# Fitting an antibody to the helices and loop of a DUF305 protein

A surface that mixes charged side chains, small hydrophobic patches and exposed backbone is an awkward thing to bind. A partner must cover the greasy parts while compensating any polar group it takes away from water. Here an antibody Fv faces such a site on a DUF305 domain-containing protein from Alphaproteobacteria.

Target sequence: MRSRMTLLMAIGLSVSTAAIAQTDGFASAMDAAMTRMHGAMMTGYSNDPDRDFARMMIPHHQGAIDMAEIELRYGKDERLRRLAQGIIVEQRQEIAVMQGILSEGGALPRHTGPTATGHPHHGDRS

Starting Fv: VH: EVKLVESGPELKKPGETVKISCKASGFDLTDYGMNWVKQAPGKGLKWMGWINTYTGELTYADDFKGRFAFSLETSASTAYLQINNLKNEDTATYFCARLDYKDGGMDYWGQGTTLTVSS VL: DIVMTQAPATLSVTPGDRVSLSCRASQSVNKKLYWYQQKSHESPRLLLKYASTPESGIPSRFSGSGSGSDFTLTINSVEPEDVGMYYCQNLYLLPHTFGGGTKLEIK

Computed backbone of the complex, before any changes:
Amino acid sequence: MRSRMTLLMAIGLSVSTAAIAQTDGFASAMDAAMTRMHGAMMTGYSNDPDRDFARMMIPHHQGAIDMAEIELRYGKDERLRRLAQGIIVEQRQEIAVMQGILSEGGALPRHTGPTATGHPHHGDRS
Amino acid sequence: EVKLVESGPELKKPGETVKISCKASGFDLTDYGMNWVKQAPGKGLKWMGWINTYTGELTYADDFKGRFAFSLETSASTAYLQINNLKNEDTATYFCARLDYKDGGMDYWGQGTTLTVSS
Amino acid sequence: DIVMTQAPATLSVTPGDRVSLSCRASQSVNKKLYWYQQKSHESPRLLLKYASTPESGIPSRFSGSGSGSDFTLTINSVEPEDVGMYYCQNLYLLPHTFGGGTKLEIK
Repeated sequence: MRSRMTLLMAIGLSVSTAAIAQTDGFASAMDAAMTRMHGAMMTGYSNDPDRDFARMMIPHHQGAIDMAEIELRYGKDERLRRLAQGIIVEQRQEIAVMQGILSEGGALPRHTGPTATGHPHHGDRS
Repeated sequence: EVKLVESGPELKKPGETVKISCKASGFDLTDYGMNWVKQAPGKGLKWMGWINTYTGELTYADDFKGRFAFSLETSASTAYLQINNLKNEDTATYFCARLDYKDGGMDYWGQGTTLTVSS
Repeated sequence: DIVMTQAPATLSVTPGDRVSLSCRASQSVNKKLYWYQQKSHESPRLLLKYASTPESGIPSRFSGSGSGSDFTLTINSVEPEDVGMYYCQNLYLLPHTFGGGTKLEIK
């Protein structure tokens, strides 16, 4: 009885050590993704709810994509990995829709790459 | 150590173009919004706009729509401000400043780039 | 656009004075109001976040109050090193406008 409990605790500690190390990497990545997403959504309000919705939802969706990519990096459940792949595809499409709508009213959004450059549309301010 | 290092002073003539760089070190560029702030000689701070470094989206204040372009080179941890068709009123110090997405506020600033535009 | 009005434009004080700097927004900015100090020939320095929360390393003599449209920066006992410009900034509404600033001088 006591030796079985000791063996189970030893096995549990070994598994827990590997899980803790993987959880540290996963947890750190998830925390960073949530912090970036939440902060990036706080872009300031205008007098246009439709544009504010799109401007806030683009970083929200990018955060969901980032978290899904973290699942693909660390996760092992094939069902959740397939769900994560679906999230990435669907939310990228929705981001593109919102970026297209925003570009109709002003400066075009840059592509999602790190080298975004461009000249804002010089719209009528009146 | 968090640092924002801007490119050196510029002396330009009207009609020319300038590109000011702001190199970031000591932090992940995608965790902070990159803002540009103009300060004309003897004047206050004027917010020019920002890059949402997480999404790549650009926001310009109305007075800076047109001749002004923000851009980001993530691989070099560098943000850029380009001013085309320079005018005398563009004479100012230009600051880059990071915005902490978690708390808000511009907690670290570049040293400023002095631009002089004169005939 | 939202207008951020700071008063007074210049404040001349004696070291040790308790002073208050006003920032008024033309529209509510909730608590997304930020205070900066700019000493001569320097970059601005963040003092207070969310109207009242000090940034790390800010001396305890600096405090802030207000929400909505009326905000106050208080320096409980002014020191000679506090000379400079003080700016408020809105981060709730676009554009993220700065106030015109208050110059603090020592007599």

Nothing here has been tested at the bench, so the structures and the changes in binding are all computed predictions. Numbering runs sequentially along each chain, and antibody residues are marked VH or VL.

At the start, the VH loops lie against the target's helices around Arg36, Ala40 and Ile58 to Asp66, while VL CDR-L3 meets the loop carrying Tyr45. Each trial edits the parent sequence, meaning the best design so far.

## Trial 1: VL Y92R

VL Y92R, in CDR-L3, is predicted to leave binding about the same and is not kept. Arginine preserves the backbone hydrogen bond with target Tyr45, although neither it nor VL Leu93 now rests against that residue. The tyrosine ring at VL 92 seems dispensable.

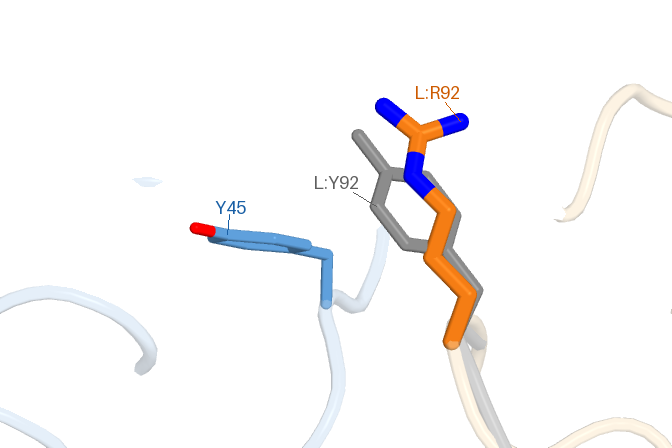
VL Y92R beside target Tyr45, with the old side chain in gray, the new one in orange and the target in blue. Dashes in these pictures mark polar contacts in a single prediction; only those that persist from model to model count as bonds in the text.

## Trial 2: VH T55W

With VH T55W, in CDR-H2, the design is predicted to bind about as well as before, so the parent sequence stands. Tryptophan covers target Ile58 and Pro59, as threonine does, and extends to Gln99. The extra reach brings no evident benefit.

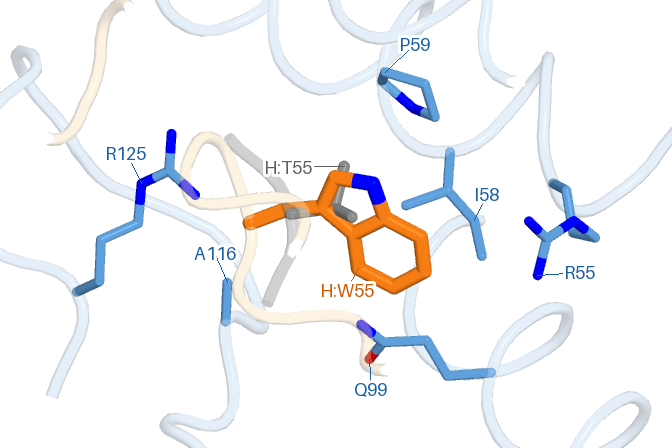
VH T55W with target residues including Ile58, Pro59 and Gln99.

## Trial 3: VH G56N

VH G56N is predicted to be harmless but no help, and is left behind. Neither glycine nor asparagine makes lasting contact with the target from this CDR-H2 position.

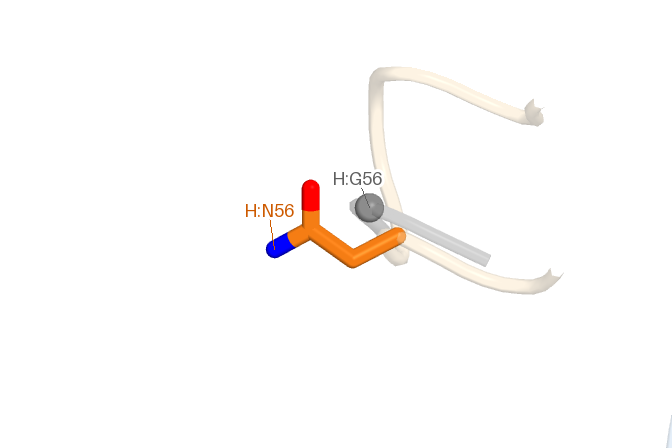
VH G56N, with no target residue near enough to draw.

## Trial 4: VL L93Y

Predicted binding hardly changes with VL L93Y, so leucine stays. Both side chains lean on target Tyr45 from CDR-L3, and pairing two aromatic rings apparently adds little.

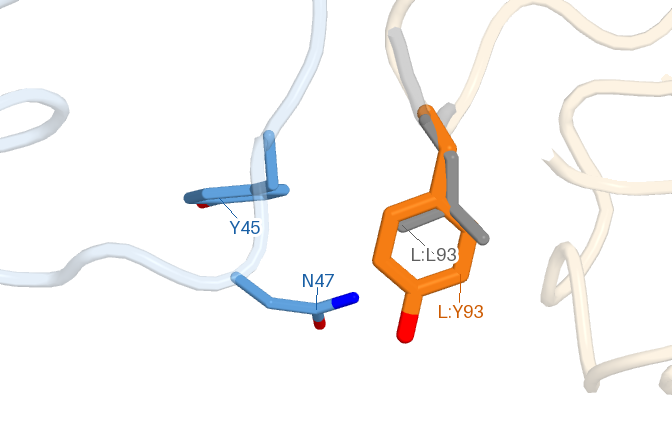
VL L93Y near target Tyr45 and Asn47.

## Trial 5: VH L58E

VH L58E is predicted to neither improve nor impair binding and is not adopted. Neither residue engages the target steadily from this part of CDR-H2. A shifted pose brings VH Asn52 against target Ala40 and VH Tyr101 against target Thr35, without a net gain.

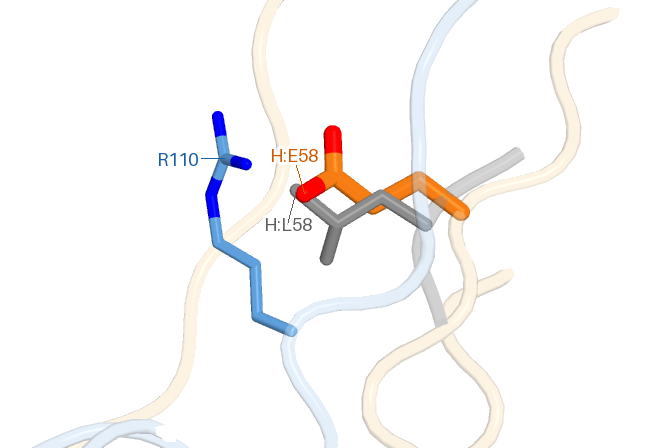
VH L58E with target Arg110.

## Trial 6: VH D31W

VH D31W, in CDR-H1, is predicted to improve binding and joins the parent sequence. Aspartate lies against target Arg36 and forms a salt bridge with it. Tryptophan gives up the charge pair but touches both Arg36 and Ala32, while VH Tyr54 slips off target Met37.

An exposed salt bridge is often worth little, because water already solvates both partners well. A broad indole covering alanine and part of the arginine side chain may be the better bargain.

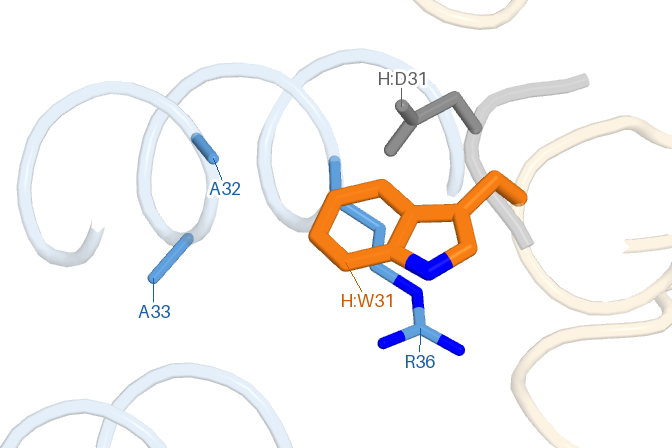
VH D31W beside target Ala32, Ala33 and Arg36.

## Trial 7: VH N52F

The design carrying VH N52F is predicted to bind more weakly and is dropped. In CDR-H2, asparagine hydrogen bonds to the backbone of target Ala40, whereas phenylalanine can only press against that residue. Other contacts rearrange too, with VH Tyr54 leaving target Arg36 and VH Tyr101 leaving target Gly39. The lost bond and the added bulk could both contribute.

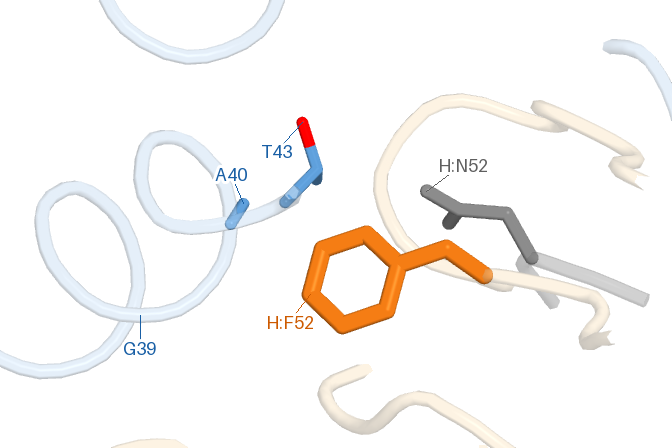
VH N52F near target Gly39, Ala40 and Thr43.

## Trial 8: VH T55R

VH T55R is predicted to impair binding, so threonine remains. Arginine keeps contact with target Ile58 and gains a hydrogen bond to Gln62, but lets go of Pro59. VH Tyr54 also loses a bond to the Gln62 backbone. A long, charged side chain probably suits this largely nonpolar patch poorly.

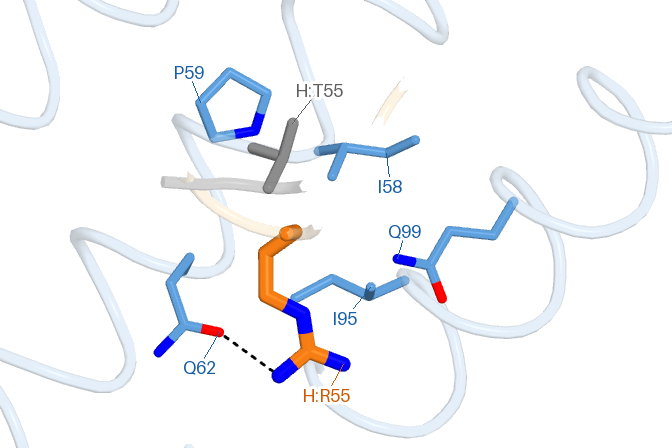
VH T55R with target residues including Ile58, Pro59 and Gln62.

## Trial 9: VH Y54L

VH Y54L is predicted to be harmful and is discarded. This CDR-H2 tyrosine nestles among target Arg36, Ala40, Pro59 and Gln62, hydrogen bonding to Asp66 and to the backbone of Gln62 and Gly63. Leucine retains only the contacts with Arg36 and Ala40. Being shorter and lacking a hydroxyl, it appears unable to bridge the two helices.

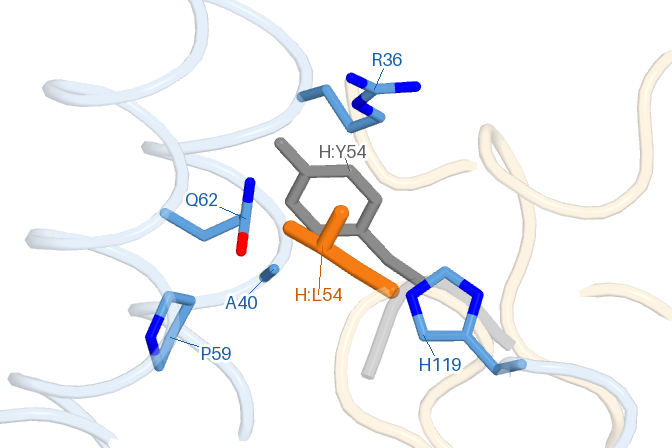
VH Y54L near target Arg36, Ala40, Pro59 and Gln62, with the old binder overlaid on the new pose.

## Trial 10: VH Y101F

VH Y101F, in CDR-H3, is predicted to be neutral and is not retained. Either ring sits on target Gly39 and Ala40, suggesting that this hydroxyl contributes little.

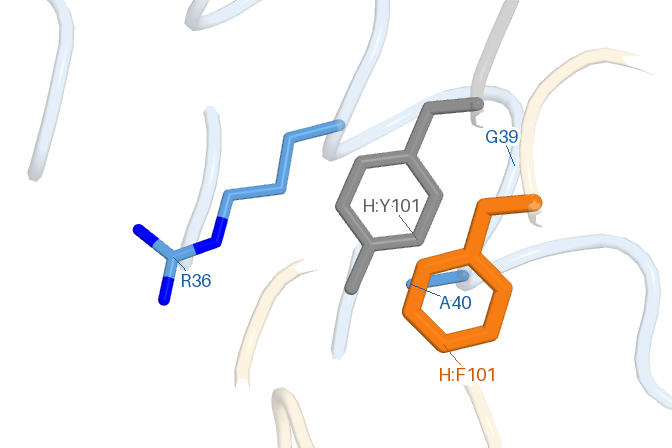
VH Y101F beside target Arg36, Gly39 and Ala40.

## Trial 11: VH T55V

With VH T55V, the design is predicted to bind far more tightly and becomes the parent sequence. Valine holds on to target Ile58 and Pro59 and adds Gln62, while VH Trp31 picks up target Thr35.

The edit swaps a hydroxyl for a methyl within nearly the same branched shape, which plausibly removes the cost of burying a polar group against hydrocarbon. Since tryptophan brings no gain here and arginine a loss, compact shape seems to matter along with hydrophobicity.

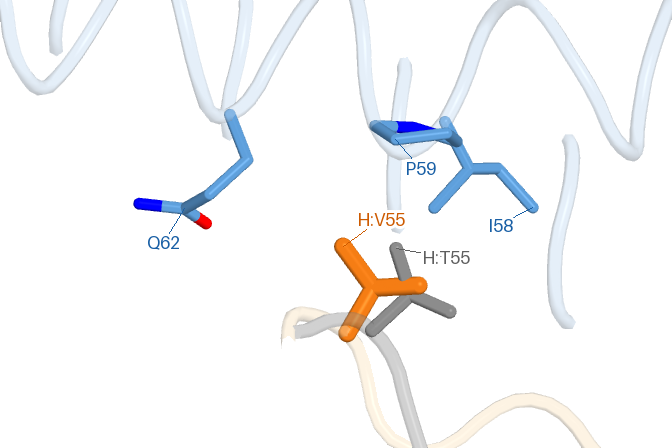
VH T55V against target Ile58, Pro59 and Gln62.

## Trial 12: VH T59H

The VH T59H variant is predicted to bind worse and is set aside. Threonine only grazes target Arg55 from CDR-H2, and histidine finds no stable partner. As the pose shifts, VH Trp31 leaves target Thr35 but hydrogen bonds form elsewhere, so the contacts offer no clear explanation.

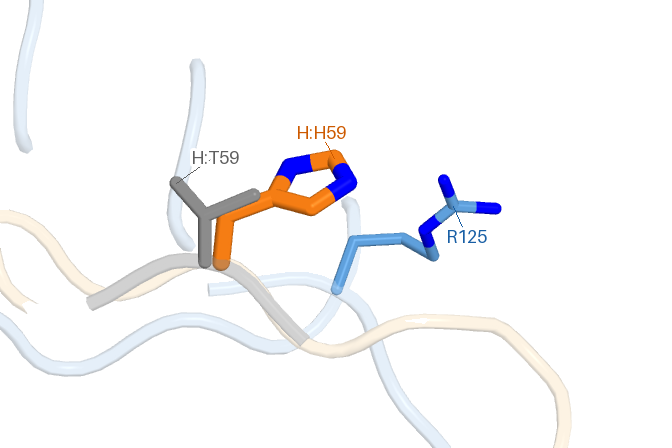
VH T59H and target Arg125, with the old binder overlaid on the new pose.

## Trial 13: VH Y101T

VH Y101T is predicted to be helpful and is carried forward. Threonine touches target Gly39 but gives up tyrosine's contact with Ala40. In the adjusted pose, the backbone of VH Thr30 hydrogen bonds to target Arg36, and VH Trp31 moves off target Thr35.

Phenylalanine makes no difference here, so removing the ring may be what lets the Fv settle differently. The contacts alone do not establish this, since the same VH Thr30 bond also appears with VH T59H.

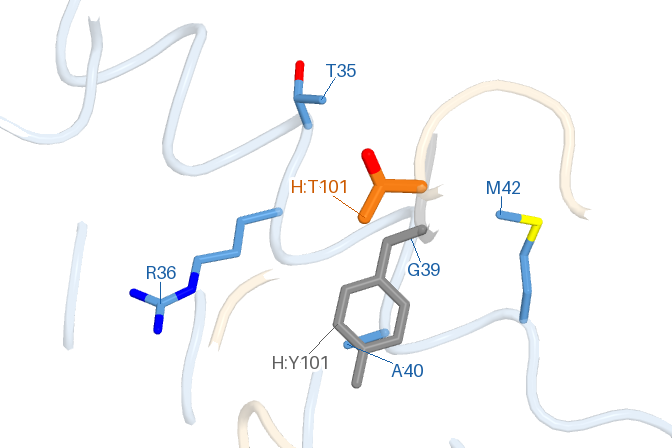
VH Y101T with target residues including Arg36, Gly39 and Ala40.

## Trial 14: VH E57L

VH E57L leaves predicted binding essentially unchanged, and glutamate stays. In the parent sequence this CDR-H2 residue rests on target Leu102. Leucine does too and also reaches target Arg55, but VL Leu94 loses that arginine, so the changes may cancel.

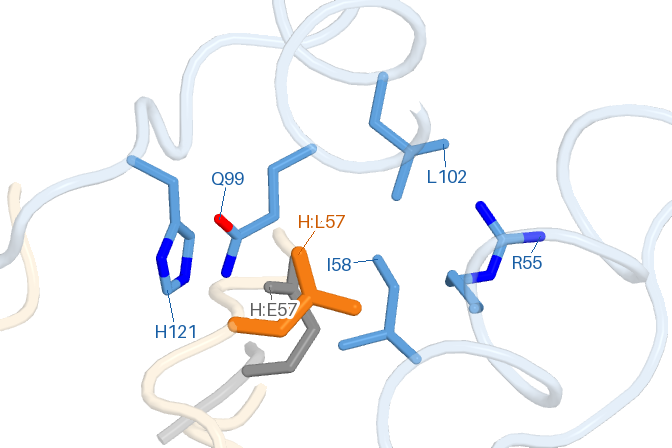
VH E57L with target residues including Arg55, Ile58 and Leu102.

## Trial 15: VH N52L

VH N52L is predicted to impair binding severely and is rejected. The hydrogen bond to the target's Ala40 backbone disappears, and the Fv adopts a different pose with leucine against target Arg55. Both nonpolar replacements fare worse, including this one of similar size, which suggests that asparagine's polar amide helps position the loop.

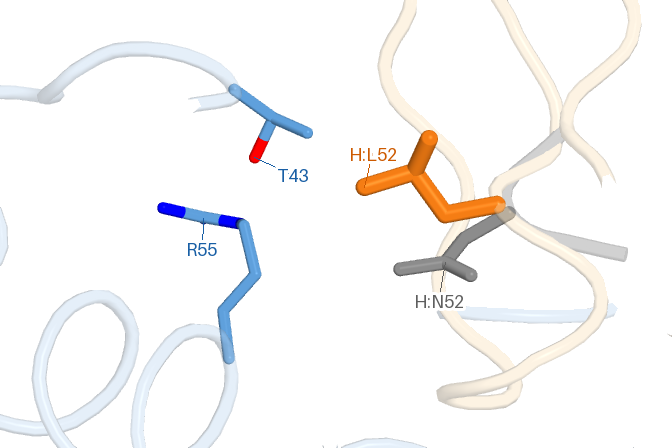
VH N52L near target Thr43 and Arg55, with the old binder overlaid on the new pose.

## Trial 16: VL L94H

With VL L94H, the Fv is predicted to bind more weakly, so the parent sequence is unchanged. Histidine maintains the backbone hydrogen bond from CDR-L3 to target Tyr45 but loses leucine's packing against Gly44, Tyr45 and Arg55. That side-chain fit is the likely difference.

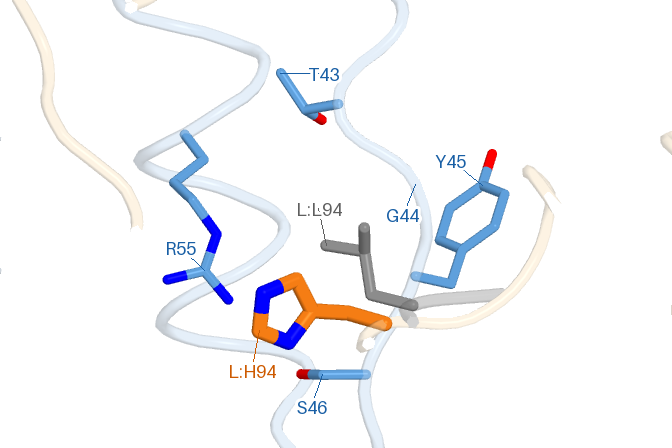
VL L94H with target residues including Gly44, Tyr45 and Arg55.

## Trial 17: VH D100K

VH D100K is predicted to have little effect on binding and is not taken up. Both residues merely brush target Met42 from CDR-H3, so charge seems unimportant here. VH Thr101 loses touch with target Gly39 at no apparent cost.

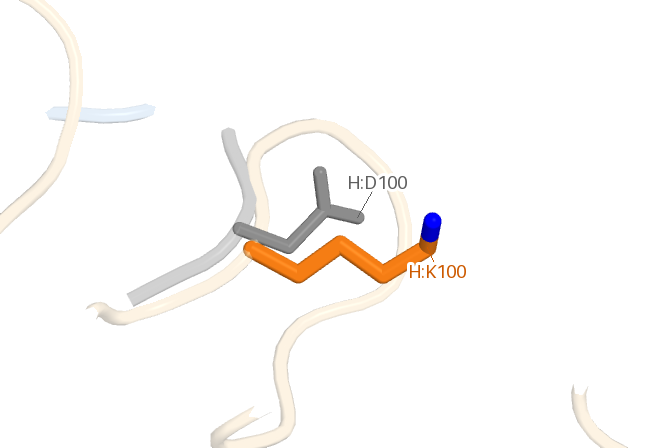
VH D100K, with no target residue within drawing distance.

## The final design: VH D31W, T55V and Y101T

The best design carries these three edits. It is predicted to bind far better than the starting Fv, and its interface is modelled with confidence.

Final Fv: VH: EVKLVESGPELKKPGETVKISCKASGFDLTWYGMNWVKQAPGKGLKWMGWINTYVGELTYADDFKGRFAFSLETSASTAYLQINNLKNEDTATYFCARLDTKDGGMDYWGQGTTLTVSS VL: DIVMTQAPATLSVTPGDRVSLSCRASQSVNKKLYWYQQKSHESPRLLLKYASTPESGIPSRFSGSGSGSDFTLTINSVEPEDVGMYYCQNLYLLPHTFGGGTKLEIK

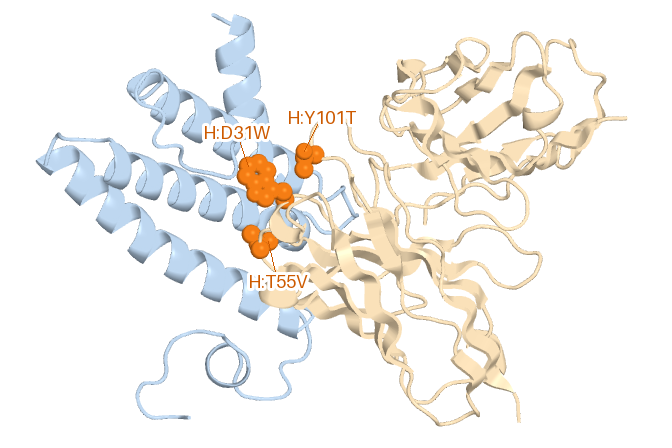
The final complex, with the target in pale blue, the binder in pale orange and the side chains from VH D31W, T55V and Y101T as orange spheres.

## What this target wants from a binder

The predictions favor polar anchors surrounded by well-fitted nonpolar side chains. In CDR-H2, that means an amide at VH 52 for the target's Ala40 backbone, a tyrosine at VH 54 reaching Gln62, Gly63 and Asp66, and a compact hydrophobe such as valine at VH 55 over Ile58 and Pro59.

Along the neighbouring helix, they favor tryptophan at VH 31 over target Ala32 and Arg36, and the smaller threonine over a ring at VH 101. The target's Tyr45 loop pairs with the backbone of VL 92 and VL 94, with leucine preferred to histidine at the latter.

The changes to avoid, by these predictions, are nonpolar residues at VH 52, leucine at VH 54, arginine at VH 55, and histidine at VH 59 or VL 94. Extra contact alone is a poor guide, because what seems to count is how a side chain's size and polarity match the patch beneath it.